Researcher: The target is adenosylcobinamide kinase from Eubacteriales.

Target sequence: MIFITGGQAQGKTEFAYSFFQDKDIAAADGRCSGYGEALEAELILHLECYVLRLMQEGTDPAVFAGELIEKNGGAVVVADEIGCGIVPADAFAREYREKDGRVCQKIAAFSDEVYRVVCGLGSRIK

Starting minibinder: SNLIRLFLLARIGGKERLIRVEGKTEKSVIKEAKETVKKAEKKGLTEIIISNISEVEHNPEFIEFIEELKKRVKKVELEN

Predicted complex (target, then binder):
Amino acid sequence: MIFITGGQAQGKTEFAYSFFQDKDIAAADGRCSGYGEALEAELILHLECYVLRLMQEGTDPAVFAGELIEKNGGAVVVADEIGCGIVPADAFAREYREKDGRVCQKIAAFSDEVYRVVCGLGSRIK
Amino acid sequence: SNLIRLFLLARIGGKERLIRVEGKTEKSVIKEAKETVKKAEKKGLTEIIISNISEVEHNPEFIEFIEELKKRVKKVELEN
């Protein structure tokens, strides 16, 4: 597994694409794709959105992270950083930050390579 | 020389695909995007997000392409 993180609009999708030779790849996007699609995709976008959707449904996002590791351990996974800066005021946003952080830690610990993308530049941190 | 790239996150026949299109000029990348979308429509394109649009977003040919596409595809979104 390769895990790619960074702030919004930092060029993570273009960087993630650099791991693929083909112009057309199987993808899943946490904003709109099903959870089962993520288990079969070559590229998973917006992992933080999958976490949010699972929380809103009352499901533990860590269970989903475990399924990704078990069933799709070869995927490239991209997530926006949401846990940086000032702590949010409302309780749900704080819980989201905490649960997303736990999921990202679990994915990063399993991953062979971890990158942080800043201004279109990927830096390997694992 | 630098290539202009667009990323097409497309739902085609119920499956999500990420498709890269490239060109040396705004005209050529827009042409490649049009051809790619036309093929996807034949295979059941229902939703698309076109990203990395900063190089083409003010081009009249691109704007027209998106306006026409929105008439045929239920969900068309643009992002940088």

Modeller: Every structure and effect on binding here is computed, not measured.

Researcher: In the binder, loop residue Gly14 grazes target Glu37, while Arg17 on strand 2 salt-bridges target Asp24, hydrogen-bonds to its backbone and lies against Ile25 and Ala26. Does the Gly14→Lys, Arg17→Ile variant retain less affinity than the start?

Modeller: Yes, far less is predicted. Ile17 keeps only packing against target Asp24. The lost polar bonds probably matter, though neither mutation is isolated.

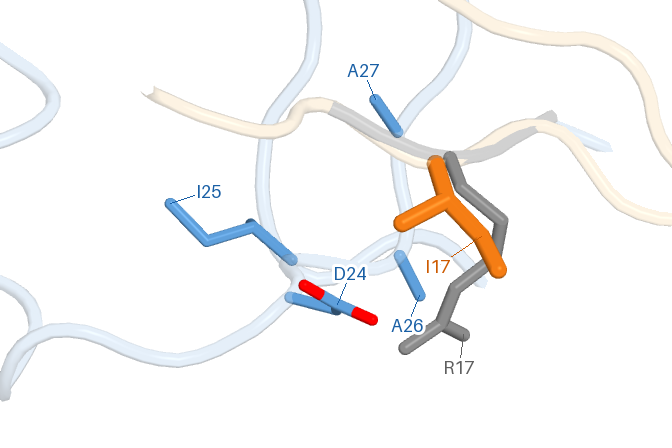
Arg17→Ile, with the old side chain gray, the new orange, and target Asp24, Ile25 and Ala26 blue. Throughout, dashed lines are the polar contacts of just the one model drawn; only those that persist from model to model count as bonds in the text.

Researcher: Binder Leu18, on strand 2, pairs backbones with target Ile25 and packs against it. True or false: Leu18→Glu would outperform the incumbent.

Modeller: False, it is predicted to underperform badly. Glu18 keeps the pairing but meets target Tyr17 and Leu43, hydrophobic surroundings that probably disfavor a charge.

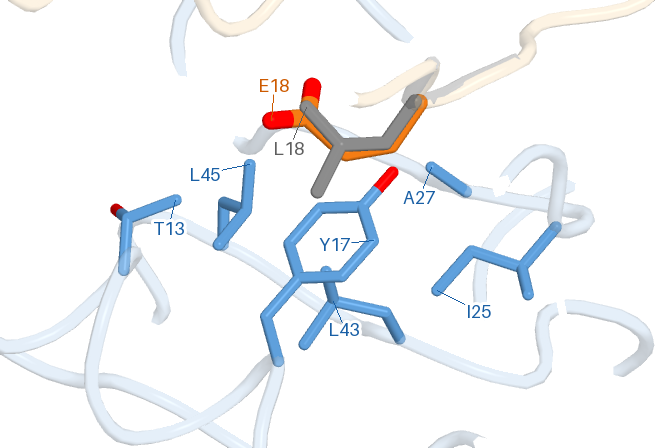
Leu18→Glu beside target Tyr17, Ile25 and Leu43.

Researcher: On binder strand 1, Arg5 salt-bridges target Glu14 and Leu9 touches target Asp29; binder Lys75 has no steady contact. Do Arg5→Lys, Leu9→Arg and Lys75→Ala together improve binding?

Modeller: No, predicted binding declines sharply. Lys5 keeps the bridge. Arg9 bridges target Asp29 but approaches Arg31, so repulsion may contribute.

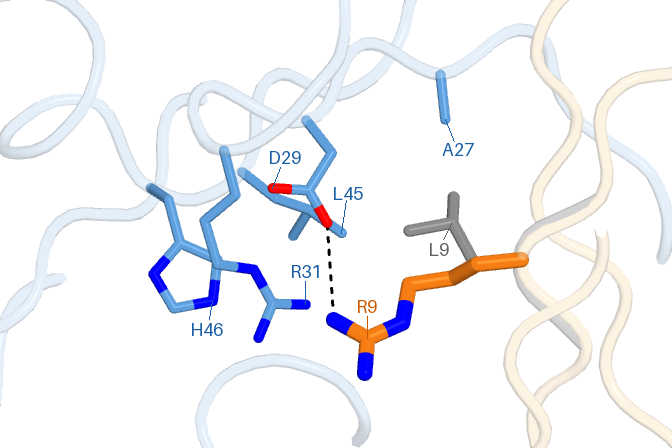
Leu9→Arg near target Asp29 and Arg31.

Researcher: On binder strand 2, Glu16 pairs backbones with target Ala27, and Arg20 with target Lys23 while touching Tyr17. Is binding diminished by Glu16→Gln, Arg20→His and Lys75→Ala?

Modeller: No, it is predicted to be about level, so the incumbent stays. Gln16 keeps the same contacts, while His20 adds packing against target Lys23 and a backbone hydrogen bond to Tyr17.

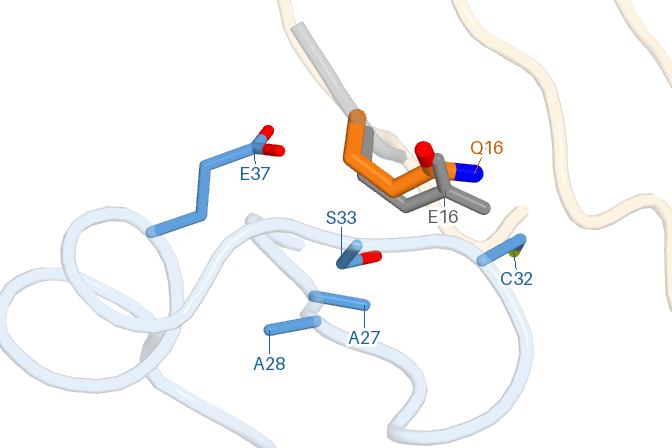
Glu16→Gln near target Ala27, Ser33 and Glu37.

Researcher: Binder loop residue Leu3 has no lasting target contact. With Leu3→Pro and Arg20→Met, the latter beside target Tyr17 and Lys23, would binding remain the same?

Modeller: No, it is expected to increase, and both mutations carry forward. Met20 adds the contacts His20 did, and binder Glu22 gains a salt bridge to target Lys23. Since the histidine variant only tied, position 20's contacts alone don't explain the gain, and Pro3 may contribute.

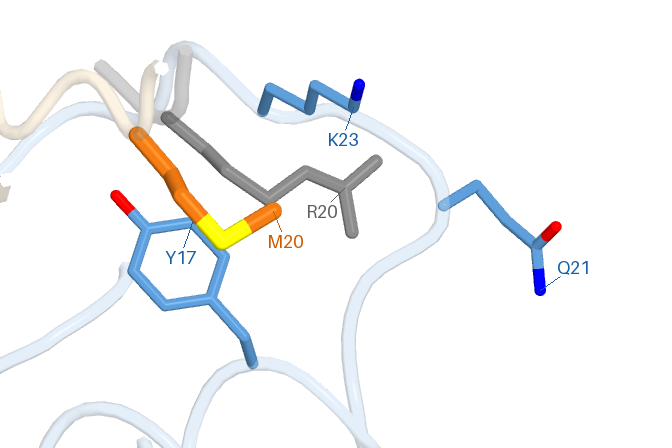
Arg20→Met beside target Tyr17 and Lys23.

Researcher: Binder Gly14 and Glu16 lie near target Glu37, and Leu18 now rests against target Tyr17 and Leu45. True or false: Gly14→Ala, Glu16→Lys and Leu18→Lys would boost affinity.

Modeller: False; predicted affinity plunges, and no reliable binding arrangement emerges. Another charge at position 18 is a plausible cause, but the mutations cannot be separated.

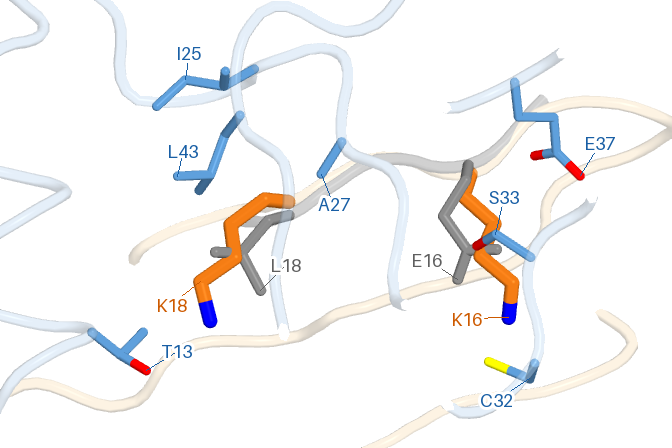
Leu18→Lys and Glu16→Lys near target Ile25, Ala27 and Glu37.

Researcher: Binder Phe7, on strand 1, covers target Thr13, Glu14 and Tyr17. Does Phe7→Asp retain less affinity?

Modeller: Yes, far less in the prediction. Asp7 only brushes target Tyr17. It probably loses the ring's broad packing while bringing negative charge near target Glu14.

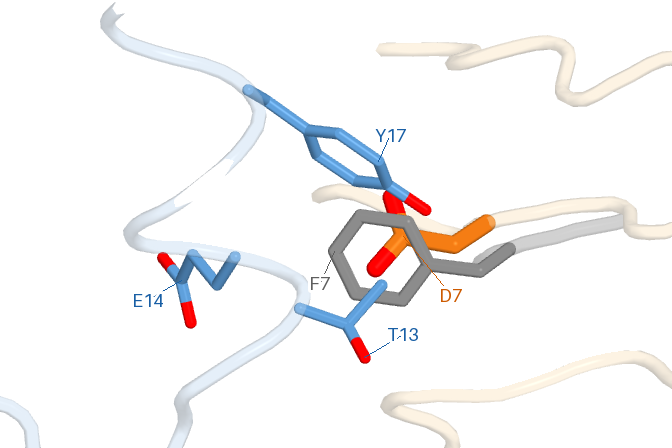
Phe7→Asp facing target Thr13, Glu14 and Tyr17.

Researcher: Phe7→Val and Arg17→Phe replace that ring and the bridge to target Asp24; Ile49→Gln changes a strand 3 residue skimming target Arg31. Would this variant outperform the incumbent?

Modeller: No, it is predicted to fall far short and cannot be placed confidently. Losing both ring and bridge may be responsible.

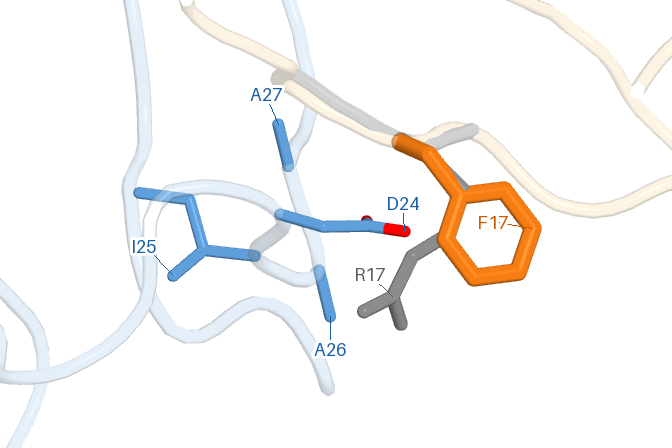
Arg17→Phe, overlaid on the earlier design's pose, near target Asp24, Ile25 and Ala26.

Researcher: Binder Ile19 touches target Asp24, and Glu79 on binder strand 4 salt-bridges target Arg31. Does Ile19→Val with Glu79→Lys improve binding?

Modeller: No, modelled binding declines. Val19 keeps its contact, but Lys79 faces target Arg31, probably turning attraction into repulsion. Binder Arg5 also loses its bridge.

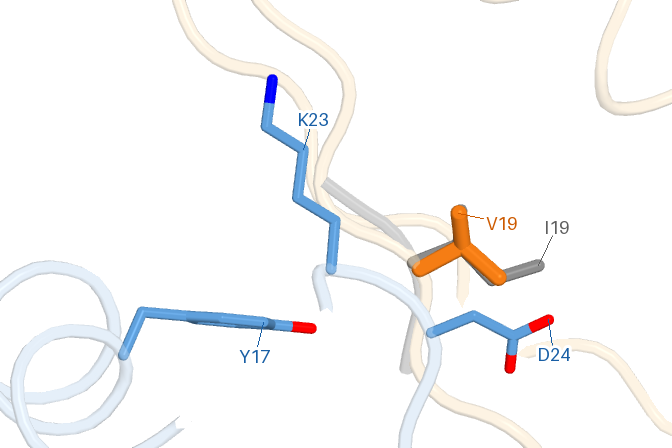
Ile19→Val near target Tyr17, Lys23 and Asp24.

Researcher: Binder Leu9 touches target Asp29, Leu18 touches target Tyr17 and Leu45, and binder Glu77 has no steady partner. Is binding diminished by Leu9→Ile, Leu18→Ala and Glu77→Met?

Modeller: No, predicted binding is enhanced, and all three join the incumbent. Ile9 reaches target Leu45, while Ala18 gives up packing but keeps its backbone bonds. Bulk at position 18 seems dispensable, though no single mutation earns the credit.

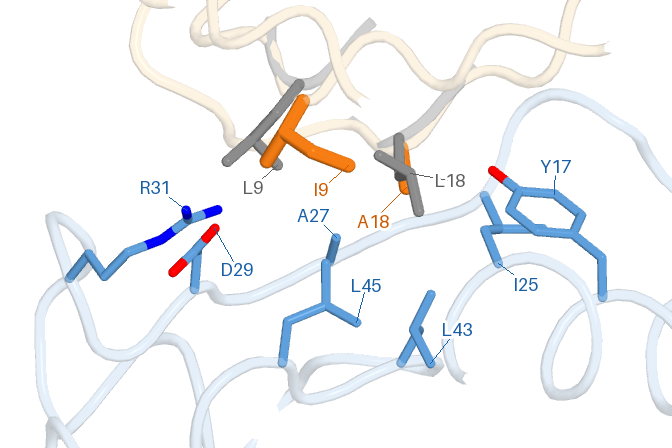
Leu18→Ala and Leu9→Ile near target Tyr17, Asp29 and Leu45.

Researcher: If Phe7→Leu, against target Thr13, Glu14 and Tyr17, were the only difference, would binding remain the same?

Modeller: No, it is predicted to decrease. Leu7 still meets target Thr13 and Tyr17 but misses Glu14, suggesting that a smaller hydrophobic group covers this helix less well.

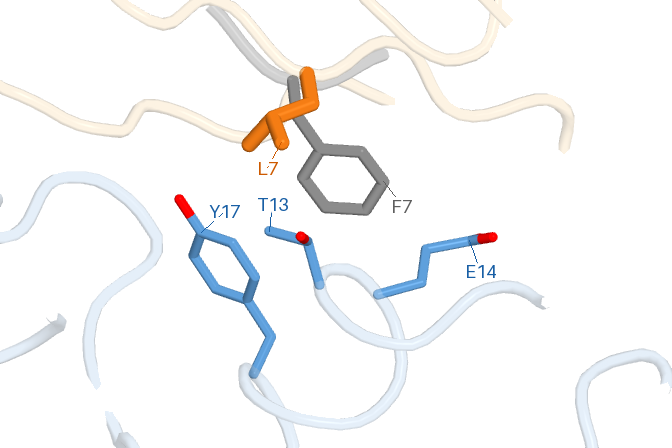
Phe7→Leu facing target Thr13, Glu14 and Tyr17.

Researcher: True or false: Arg17→Tyr, replacing the binder's salt bridge partner for target Asp24, would boost affinity.

Modeller: False; computed affinity drops steeply, leaving no dependable pose. This isolates Arg17, whose positive charge and hydrogen bonding tyrosine probably cannot replace.

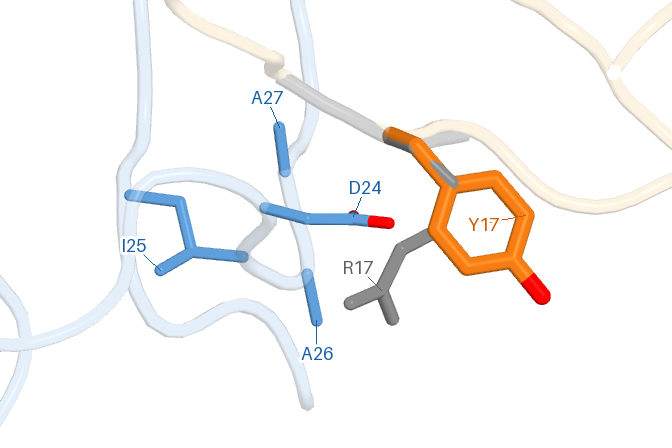
Arg17→Tyr, overlaid on the earlier design's pose, near target Asp24, Ile25 and Ala26.

Researcher: Binder Met20 lies against target Tyr17 and Lys23. Does Met20→Leu retain less affinity?

Modeller: Yes, less is predicted. Leu20 keeps those contacts and even adds a backbone hydrogen bond, so the contacts don't explain the loss.

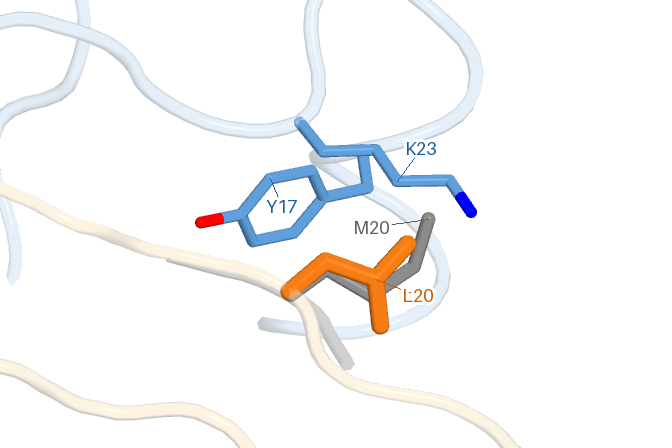
Met20→Leu beside target Tyr17 and Lys23.

Researcher: Binder Arg5 bridges target Glu14, and Ile9 meets target Asp29 and Leu45. True or false: Arg5→Ile with Ile9→Leu would outperform the incumbent.

Modeller: False, it is expected to do far worse. Leu9 keeps both partners, whereas Ile5 hardly reaches target Glu14, making the lost bridge the likelier cause.

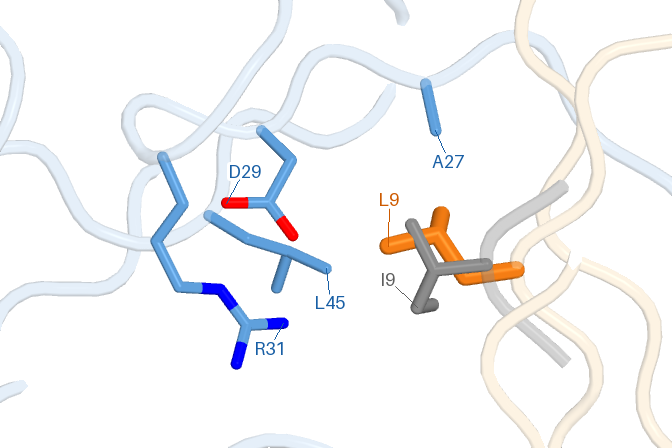
Ile9→Leu near target Asp29 and Leu45.

Researcher: Binder Glu16 pairs with and packs against target Ala27. Does Glu16→Met improve binding?

Modeller: Yes, predicted binding improves, making this the incumbent. Met16 keeps those contacts, and binder Arg11 gains a hydrogen bond to target Cys32's backbone. A nonpolar side chain may fit better here; merely removing the charge may not suffice, since the variant containing Gln16 tied.

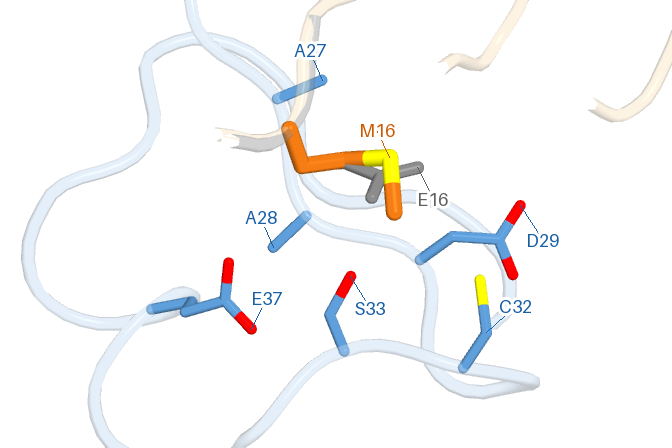
Glu16→Met near target Ala27, Cys32 and Glu37.

Researcher: Binder Ala18 bonds through its backbone to target Tyr17 and Ile25. Is binding diminished by Ala18→Phe?

Modeller: No, it is modelled as about equal, and alanine stays. The ring meets target Thr13, Tyr17, Ile25, Leu43 and Leu45, but binder Arg5, Arg17 and Ile19 lose some contact, perhaps cancelling the benefit.

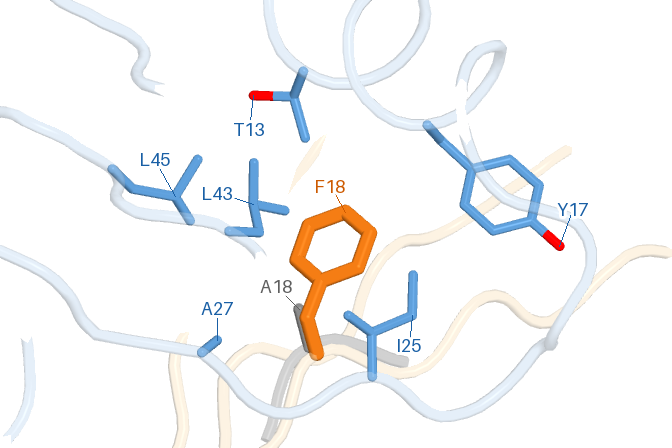
Ala18→Phe among target Tyr17, Ile25, Leu43 and Leu45.

Researcher: Binder Asn52 sits in a loop without steady target contact. With only Asn52→Ser, would binding remain the same?

Modeller: Yes, roughly the same is predicted, and the incumbent stands. Serine has no lasting contact either, which is probably why.

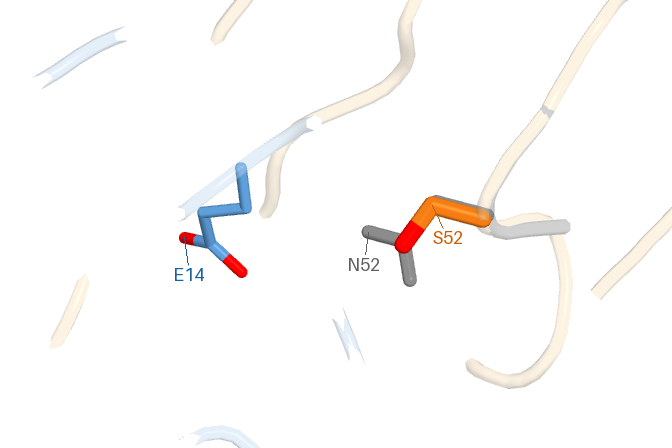
Asn52→Ser shown with target Glu14.

Researcher: Binder Ala18 pairs with target Ile25, and Glu47 on binder strand 3 grazes target Cys32. True or false: Ala18→Glu with Glu47→Lys would boost affinity.

Modeller: False; predicted affinity falls greatly, with no trustworthy placement. As with Leu18→Glu, charge beside the hydrophobic patch is the likely problem, although Lys47 may contribute.

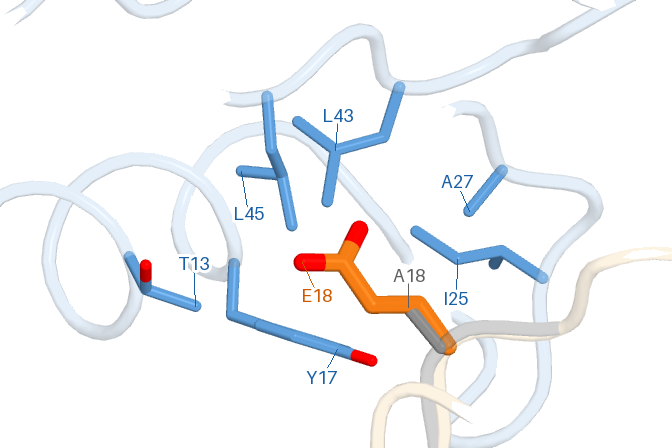
Ala18→Glu, overlaid on the earlier design's pose, near target Tyr17, Ile25 and Leu43.

Researcher: Which design is best overall?

Modeller: The one carrying Leu3→Pro, Leu9→Ile, Glu16→Met, Leu18→Ala, Arg20→Met and Glu77→Met. It is predicted to bind far better than the start, with a confidently modelled interface.

Final sequence: SNPIRLFLIARIGGKMRAIMVEGKTEKSVIKEAKETVKKAEKKGLTEIIISNISEVEHNPEFIEFIEELKKRVKKVMLEN

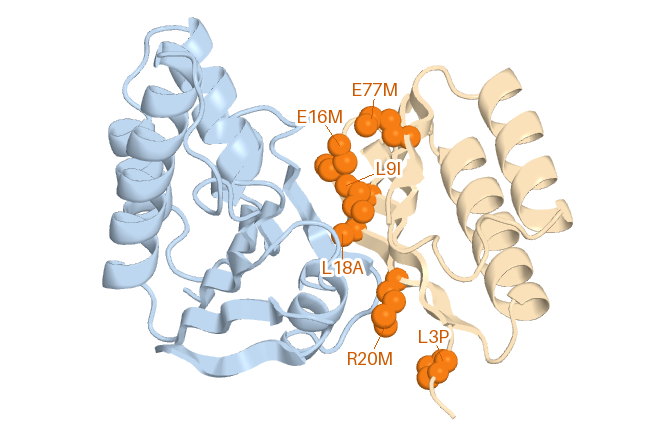
The final complex, with the target pale blue, the binder pale orange and side chains that differ from the start as orange spheres.

Researcher: What does this target want from a binder?

Modeller: The predictions favor a strand whose positions 16, 18 and 20 pair backbones with target Ala27, Ile25 and Lys23. They prefer methionine at 16 and 20, and an uncharged residue at 18, where alanine suffices. Alongside, they favor binder Phe7 against the target's Tyr17 helix and an aliphatic residue at 9 near target Leu45.

Around that packing, they favor salt bridges from binder Arg17, Arg5 and Glu79 to target Asp24, Glu14 and Arg31 respectively, with the clearest evidence for Arg17. They argue against charge at 18, shrinking Phe7, replacing Arg17 and, more tentatively, placing positive side chains near target Arg31.